Recognition of a phage coil-containing protein by a designed minibinder

The target is a coil-containing protein from an unclassified member of the Caudoviricetes, the tailed phages, and the chain used here may be a single domain of it. Its binding site runs along one face of a helix and spreads onto neighbouring strands and loops.

Target sequence: MKIDRFNEVVRSQLDKLGGSVTHEIEPSERGYMLRIDLNTVYVVSRYYSEPNVATISEQLVRVQVGNLYDQLAQVVLDTTLGEGQINVIR

The starting binder is a helical design of 94 residues: SRSKRRVKRLLRRGNRLLKRSKRVVRKNPPSEDVSKKLAELYHEALQLMLKIVYRLMKADDDDEDLYDDVKDDRRRLIKAIRKLERIIRRLEKQ

Folding the sequences together gives this model.
Amino acid sequence: MKIDRFNEVVRSQLDKLGGSVTHEIEPSERGYMLRIDLNTVYVVSRYYSEPNVATISEQLVRVQVGNLYDQLAQVVLDTTLGEGQINVIR
Amino acid sequence: SRSKRRVKRLLRRGNRLLKRSKRVVRKNPPSEDVSKKLAELYHEALQLMLKIVYRLMKADDDDEDLYDDVKDDRRRLIKAIRKLERIIRRLEKQ
């Protein structure tokens, strides 16, 4: 798909998942870095090559965004539970 | 404060959702349908937790006690979310 459609599918899926999560897509090397965050404090990312974006289905993008969202949530949960053991963002 | 009431409301929603998930586990035999239902409740709980954390990060400096006032409730909710995750993983291995 074209990069503009890829961006739309990512935004659409994050809106469905909720939780005030935002995203950025940044050109990086010969592809794109998809980054999602909670208030810029908690960040997870995934790289997509130009050929991957061009050929990937919308359904697979939605699945991968869901997986990335779960990774972000795990970072938030782990940070909160380890708050007295690990010095993390306050 | 308004921020404190909003965070406490989200915490109560999370607790009710996790209580509902415990009922699902107790009242139903293991099945793929039960695992899917529990996964849906788990993701709703994650959404609520992310909203709570976001609001705590956006809280005004004027609400200095907000974090301390809700930290125990937040920690208990997170531990319950982790327990639900472990239950789901066990069911998916069956």
């Amino acid at each position: 798909m074209k990069i503009d459609r890829f961006n739309e599918v990512v935004r659409s899926q994050l809106d469905k998942l909720g939780g005030s999560v935002t995203h950025e897509i940044e050109p990086s090397e010969r592809g794109y870095m998809l980054r999602i965050d909670l208030n810029t404090v908690y960040v997870v990312s995934r790289y997509y090559s130009e050929p991957n974006v061009a050929t990937i289905s919308e359904q697979l993008v939605r699945v991968q965004v869901g997986n990335l969202y779960d990774q972000l949530a795990q970072v938030v949960l782990d940070t909160t539970l380890g708050e007295g053991q690990i010095n993390v963002i306050r | 404060s308004r921020s404190k009431r909003r965070v406490k409301r989200l915490l109560r929603r999370g607790n009710r959702l996790l209580k509902r998930s415990k009922r699902v586990v107790r009242k139903n035999p293991p099945s793929e349908d039960v695992s899917k239902k529990l996964a849906e409740l788990y993701h709703e709980a994650l959404q609520l937790m992310l909203k709570i954390v976001y609001r705590l990060m956006k809280a005004d400096d004027d609400d200095e006690d907000l974090y301390d006032d809700v930290k125990d409730d937040r920690r208990r909710l997170i531990k319950a979310i982790r327990k639900l995750e472990r239950i789901i993983r066990r069911l998916e291995k069956q």

At the outset, the binder's second helix lies across target A73, V76 and L77 and reaches both the loop at G18 and G19 and the patch around L38. Its third helix covers target L77, T80 and L81. All structures and binding effects described here are model predictions, and experiments might show otherwise. Each mutant is compared with its parent, the best design up to that point.

The first mutant changes M to F at position 49, V to L at position 53 and E to Y at position 85. In the parent, V53 rests against target L38 and V76, while M49 and E85 only graze target L77 and Q74, respectively. Once these replacements are made, the binder is predicted to hold the target far more loosely, and the parent is kept. The mutant has no reliable bound position, so contacts cannot show which replacement is responsible.

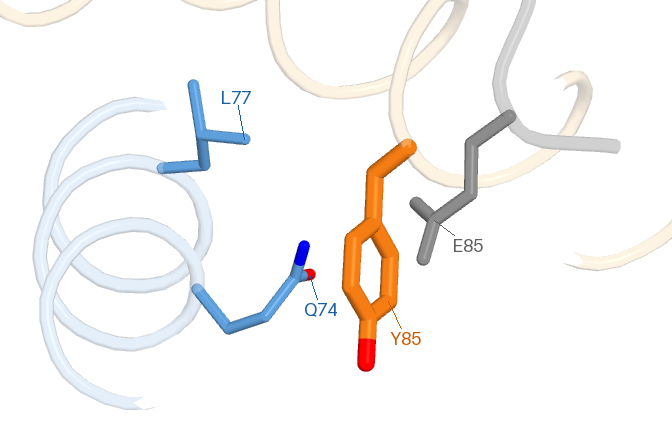
E to Y at position 85 is overlaid on the parent's pose near target Q74 and L77, with the old side chain gray, the new one orange and target residues blue. Each close-up shows one of several predicted models, with close polar atoms joined by dashes; only those that persist from model to model count as bonds in the text.

The next mutant changes H to Y at position 43, where the histidine forms a hydrogen bond with target D70. Its computed binding is far weaker than that of the parent, which stays. No dependable complex emerges. Losing the bond to D70 may matter, or the larger ring may not fit in this arrangement.

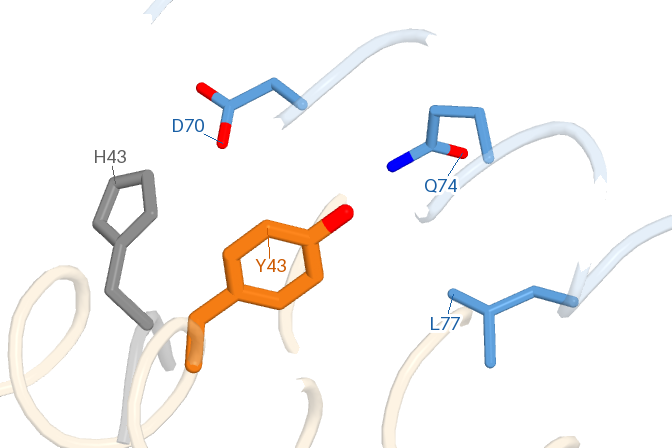
H to Y at position 43 is overlaid on the parent's pose beside target D70, Q74 and L77.

One helical turn along, Q to S at position 47 replaces a residue that hydrogen-bonds to the backbone of target L17 and lies against G18. According to the structural model, binding increases, and this mutant becomes the parent. The serine bonds to the backbone of both L17 and G19. Elsewhere, binder R74 meets target T80, and binder L46 leaves target L77. Glycines leave a loop's backbone exposed, which probably suits a short side chain bearing a hydroxyl.

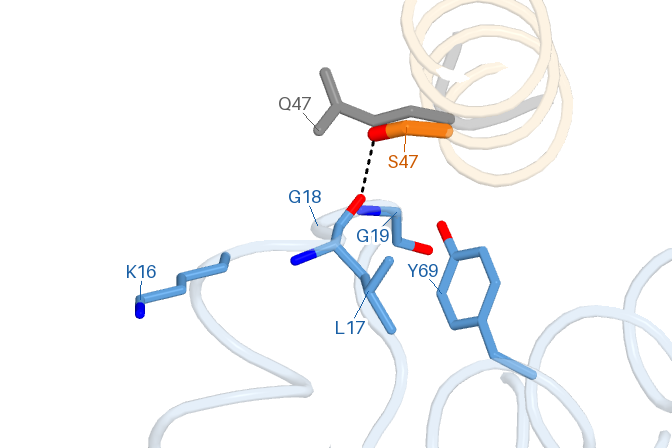
Q to S at position 47 is shown with target L17, G18, G19 and Y69.

M to N at position 57 is then paired with Y to F at position 67. The methionine nestles among target L38, N39, V41 and Y42, and the tyrosine touches target I86 and bonds to its backbone. Modelled in complex, the mutant seems a weaker binder and is set aside. N57 reaches only target N39, F67 has no lasting contact, and binder M49 and K58 lose their contacts with target L77 and N39. Both the lost nonpolar surface and the missing hydroxyl could contribute.

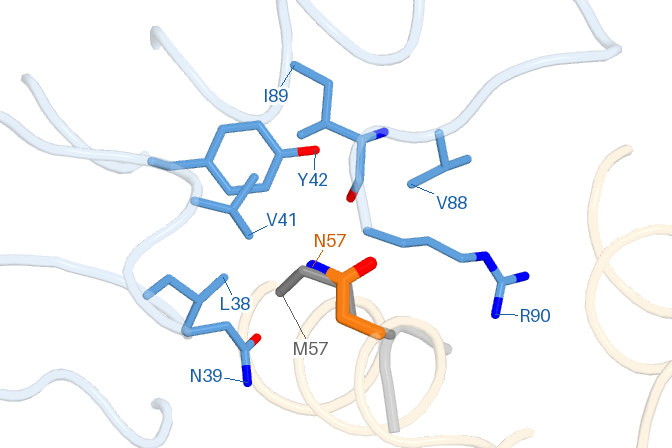
M to N at position 57 is shown with target L38, N39, V41 and Y42.

Another mutant combines L to A at position 17 with K to R at position 51. The leucine, on the binder's first helix, has no regular target partner, and the lysine lies against target G19. On this prediction, the pair would make binding stronger, and both are carried forward. R51 still meets G19, but the binder shifts, bringing L11 and R12 of its first helix onto target L81, and N15 onto target L77. Binder Y42 and S47 give up their hydrogen bonds to the target. Recruiting the first helix probably explains the gain, though neither replacement can be credited alone.

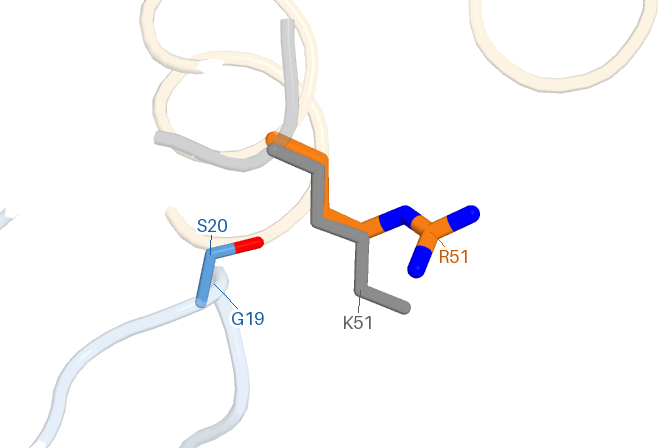
K to R at position 51 is shown beside target G19 and S20.

In this parent, H to Y at position 43 is tried with S to K at position 47. The histidine now only brushes target L17 and D70, and the serine lightly touches target L17, G18, G19 and Y69. With both replacements in place, the binder is expected to bind far more loosely, and the parent stands. No credible pose is found. Crowding at the loop is plausible, since both side chains grow.

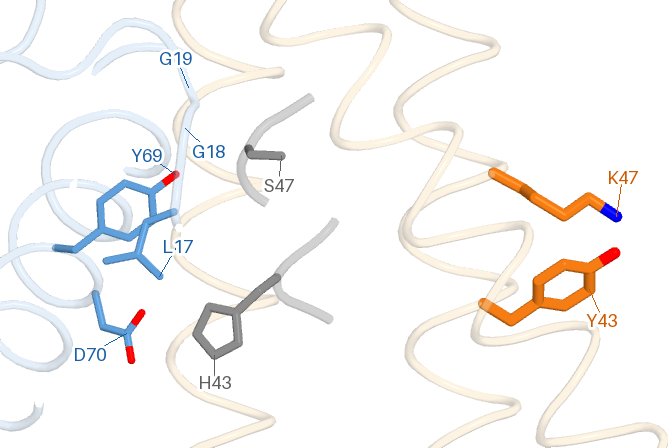
H to Y at position 43 and S to K at position 47 are overlaid on the parent's pose near target L17, G18, G19, Y69 and D70.

The following mutant changes L to F at position 10, V to S at position 25 and L to Y at position 50. Of the three, only L50 consistently meets the target, at G19, Y69, A73 and V76. Predicted binding falls far below that of the parent, which is retained. Y50 touches target G19, L38 and V76 but not Y69 or A73. Binder R51 and M57 lose contacts, although R12, N15 and H43 gain some. Tyrosine may be too large and polar for this central, nonpolar spot, but its effect is not isolated.

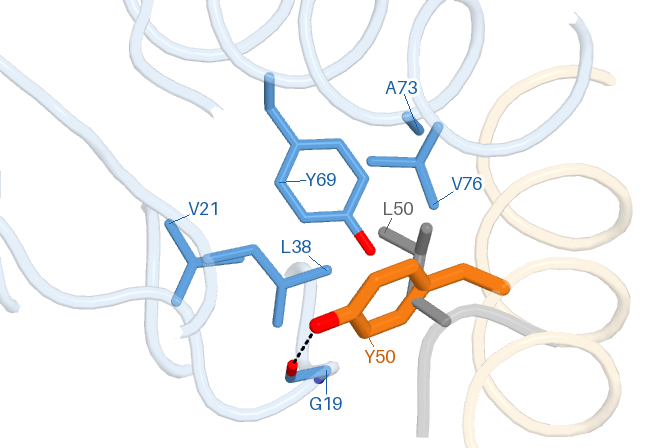
L to Y at position 50 is shown among target G19, L38, Y69, A73 and V76.

K to D at position 19 comes next, with M to F at position 49. The lysine forms salt bridges with target D78 and E83, and the methionine leans on target L77. The model indicates a large decrease in binding, and neither replacement is kept. F49 still meets L77, whereas D19 loses both bridges. Placing a negative charge near two acidic residues is the likelier cause, although phenylalanine may share the cost.

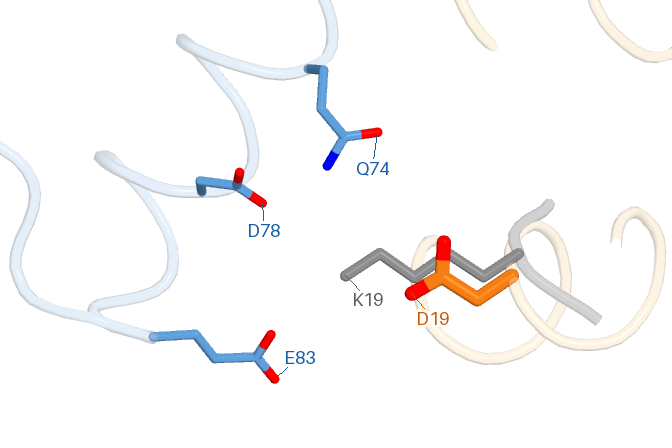
K to D at position 19 is shown with target Q74, D78 and E83.

A further mutant changes L to Q at position 11, L to Y at position 46 and K to Y at position 58. In the parent, L11 touches target L81, L46 touches target Y69 and A73, and K58 hydrogen-bonds to target N39. The modelled mutant appears a much weaker binder and is dropped. Q11 and Y58 keep the old partners, but Y46 spreads across target D70, A73, Q74 and L77, bonding to Q74. Binder L50 and R51 lose touch with target G19, which suggests that the bulky ring lifts the second helix off the loop.

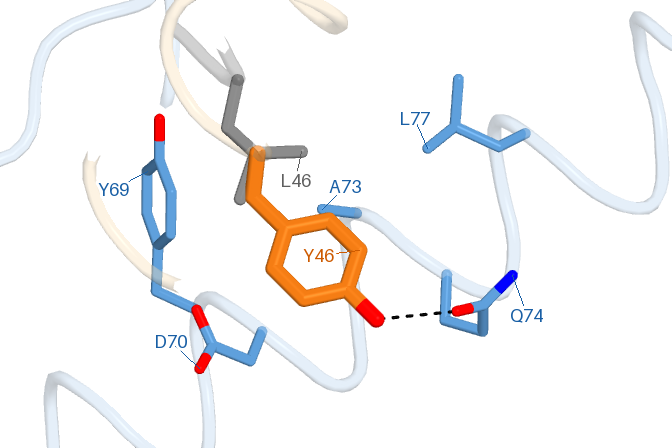
L to Y at position 46 is shown with target Y69, D70, A73, Q74 and L77.

S to K at position 47 is now made alone, where the serine skims target L17, G18, G19 and Y69. The prediction is that binding would be far weaker, so the serine stays. The mutant finds no convincing placement. Lysine is thus enough to account for the earlier loss when it accompanied Y43, probably because there is too little room beside the loop.

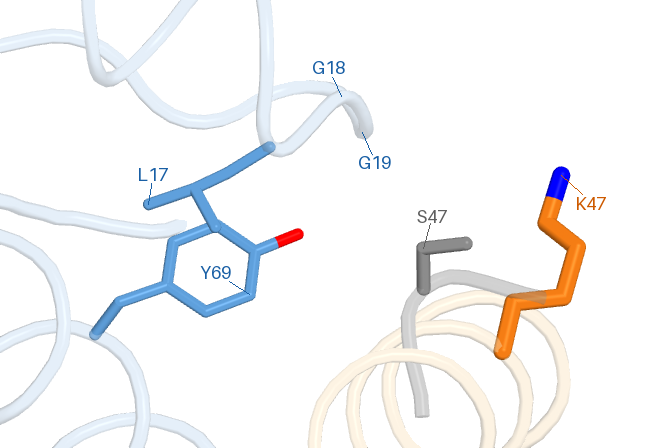
S to K at position 47 is shown with target L17, G18, G19 and Y69.

The next mutant changes K to H at position 8, N to I at position 15 and L to E at position 46. K8 grazes target T80 and L81, N15 lies on target L77 and L81 and bonds to E83, and L46 meets target Y69 and A73. So altered, the binder is predicted to bind far more loosely, and the parent is unchanged. Without a trustworthy pose the cause is uncertain, but glutamate would plausibly be ill suited to a nonpolar patch beside target D70.

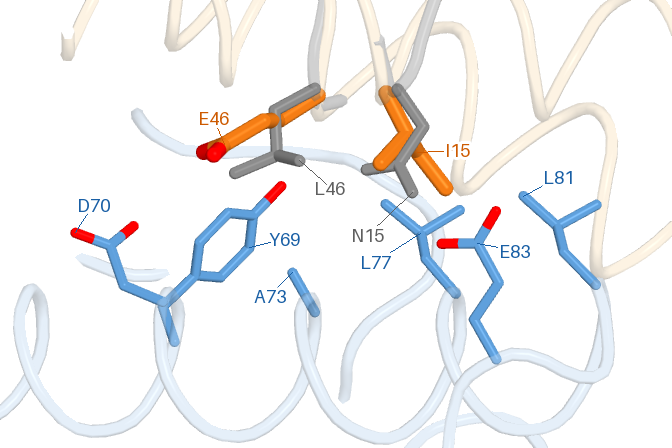
N to I at position 15 and L to E at position 46 are overlaid on the parent's pose near target Y69, D70, A73, L77, L81 and E83.

V to Y at position 53 is then combined with Y to D at position 54. The valine sits against target L38 and V76, and the tyrosine covers target S20, L38 and N39. Computed binding is far weaker than the parent's, and the pair is discarded. Y53 additionally reaches target Y42, while D54 hydrogen-bonds to target S20 and N39 but leaves L38. The binder shifts, gaining third-helix contacts and losing first-helix contacts with target L77 and L81. The new polar bonds apparently do not repay the lost packing.

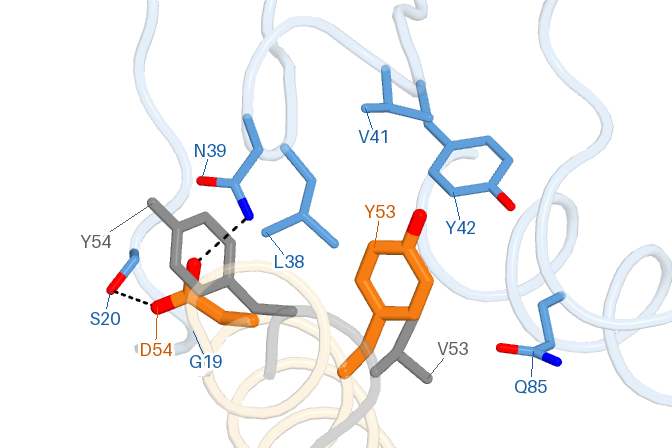
V to Y at position 53 and Y to D at position 54 are shown with target S20, L38, N39 and Y42.

L to V at position 46 shortens the side chain that meets target Y69 and A73. According to the model, binding is about the same, and the parent is kept. The valine holds Y69 but no longer rests on A73, so that contact seems dispensable here.

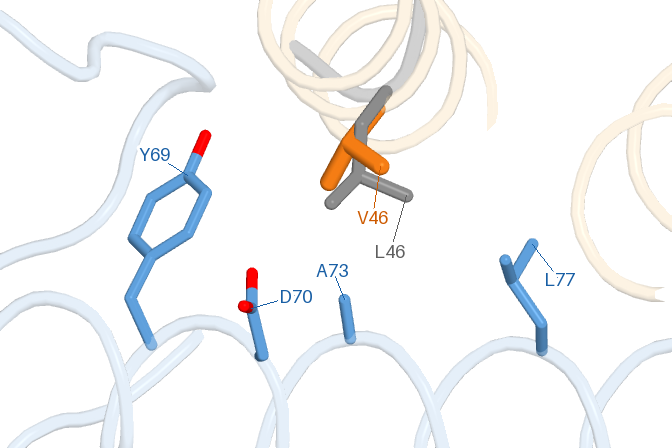
L to V at position 46 is shown with target Y69, D70, A73 and L77.

V to N at position 70 alters a third-helix residue with no persistent target contact. In the modelled complex the mutant seems to bind much as before, and it is not adopted. The asparagine also makes no lasting contact, which probably explains the indifference.

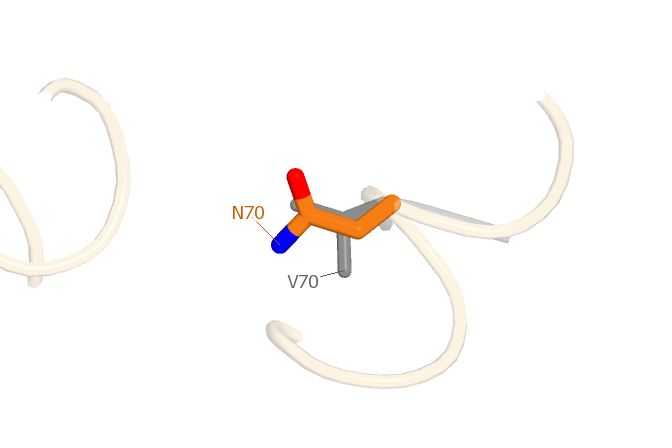
V to N at position 70 is shown, with no target residue near enough to draw.

Another mutant brings together H to Y at position 43, L to V at position 46 and A to V at position 59. H43 brushes target L17 and D70, L46 meets target Y69 and A73, and A59 lies in a loop without a regular target partner. On this prediction, binding would be stronger, and the mutant becomes the parent. Y43 settles against target L17 and Y69, V46 retains Y69, and binder Y42 gains contact with target D70, while V59 remains unengaged. Tyrosine at 43 was very costly in the starting design, so the shifted pose or the smaller neighbour at 46 may now give it room. These mutants do not separate the two explanations or exclude a role for V59.

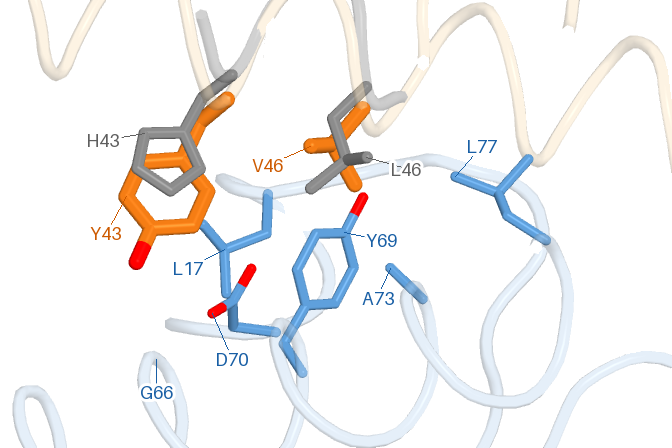
H to Y at position 43 and L to V at position 46 are shown with target L17, Y69, D70 and A73.

L to I at position 56 is then paired with M to Q at position 57. The leucine scarcely reaches target T80, and the methionine lies on target N39, V41 and Y42. With these replacements the binder is expected to bind more loosely, and the parent stays. I56 remains marginal, while Q57 trades the methionine's packing for a hydrogen bond to N39. As with asparagine, an amide seems a poor match for this largely nonpolar patch.

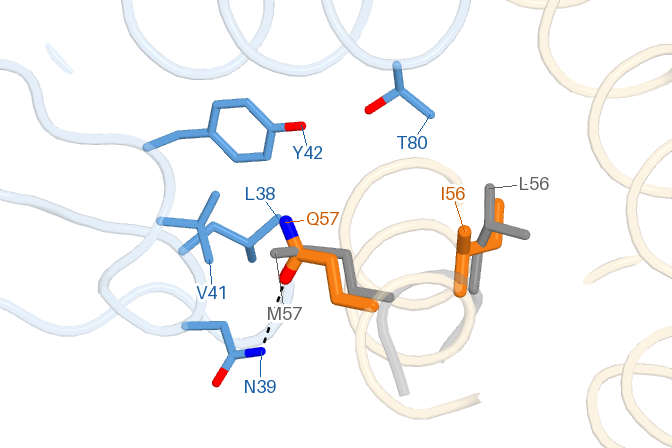
L to I at position 56 and M to Q at position 57 are shown with target L38, N39, V41, Y42 and T80.

The best design overall differs from the start by carrying A17, Y43, V46, S47, R51 and V59. Its predicted binding is far stronger, and its interface is modelled with confidence.

Final sequence: SRSKRRVKRLLRRGNRALKRSKRVVRKNPPSEDVSKKLAELYYEAVSLMLRIVYRLMKVDDDDEDLYDDVKDDRRRLIKAIRKLERIIRRLEKQ

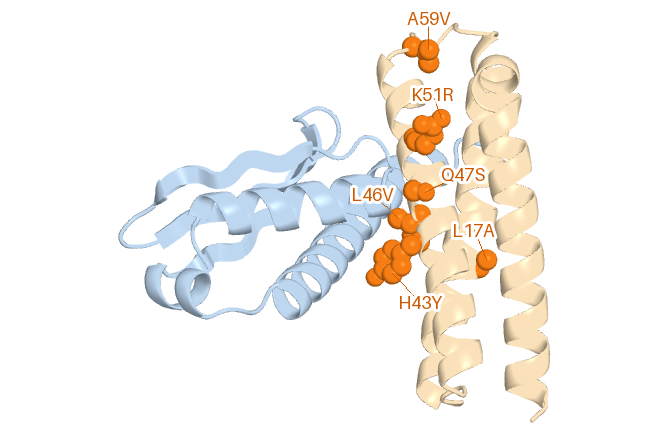
The whole final complex is shown with the target pale blue, the binder pale orange and the side chains that differ from the start as orange spheres.

The predictions favor a binder whose second helix presents a closely fitted nonpolar face. L50 and V53 cover the surface around target L38 and V76, M49 meets target L77, Y54 spans target S20, L38 and N39, and M57 reaches target V41 and Y42. Position 47 does best with a small residue beside the glycine loop, and position 46 accepts leucine or valine. Tyrosine at 43 is favored only in context, here with V46, V59 and the shifted pose. The first helix adds L11, R12 and N15 against target L81. Around the edge, the favored design pairs its K19 and K22 with target D78 and D70, and hydrogen-bonds its Y42 and K58 to target D70 and N39.

The predictions argue directly against lysine at 47. Less certainly, because these replacements came in combinations, they disfavor aromatic bulk at 46, 49, 50 and 53, acidic residues at 19, 46 and 54, and amides at 57.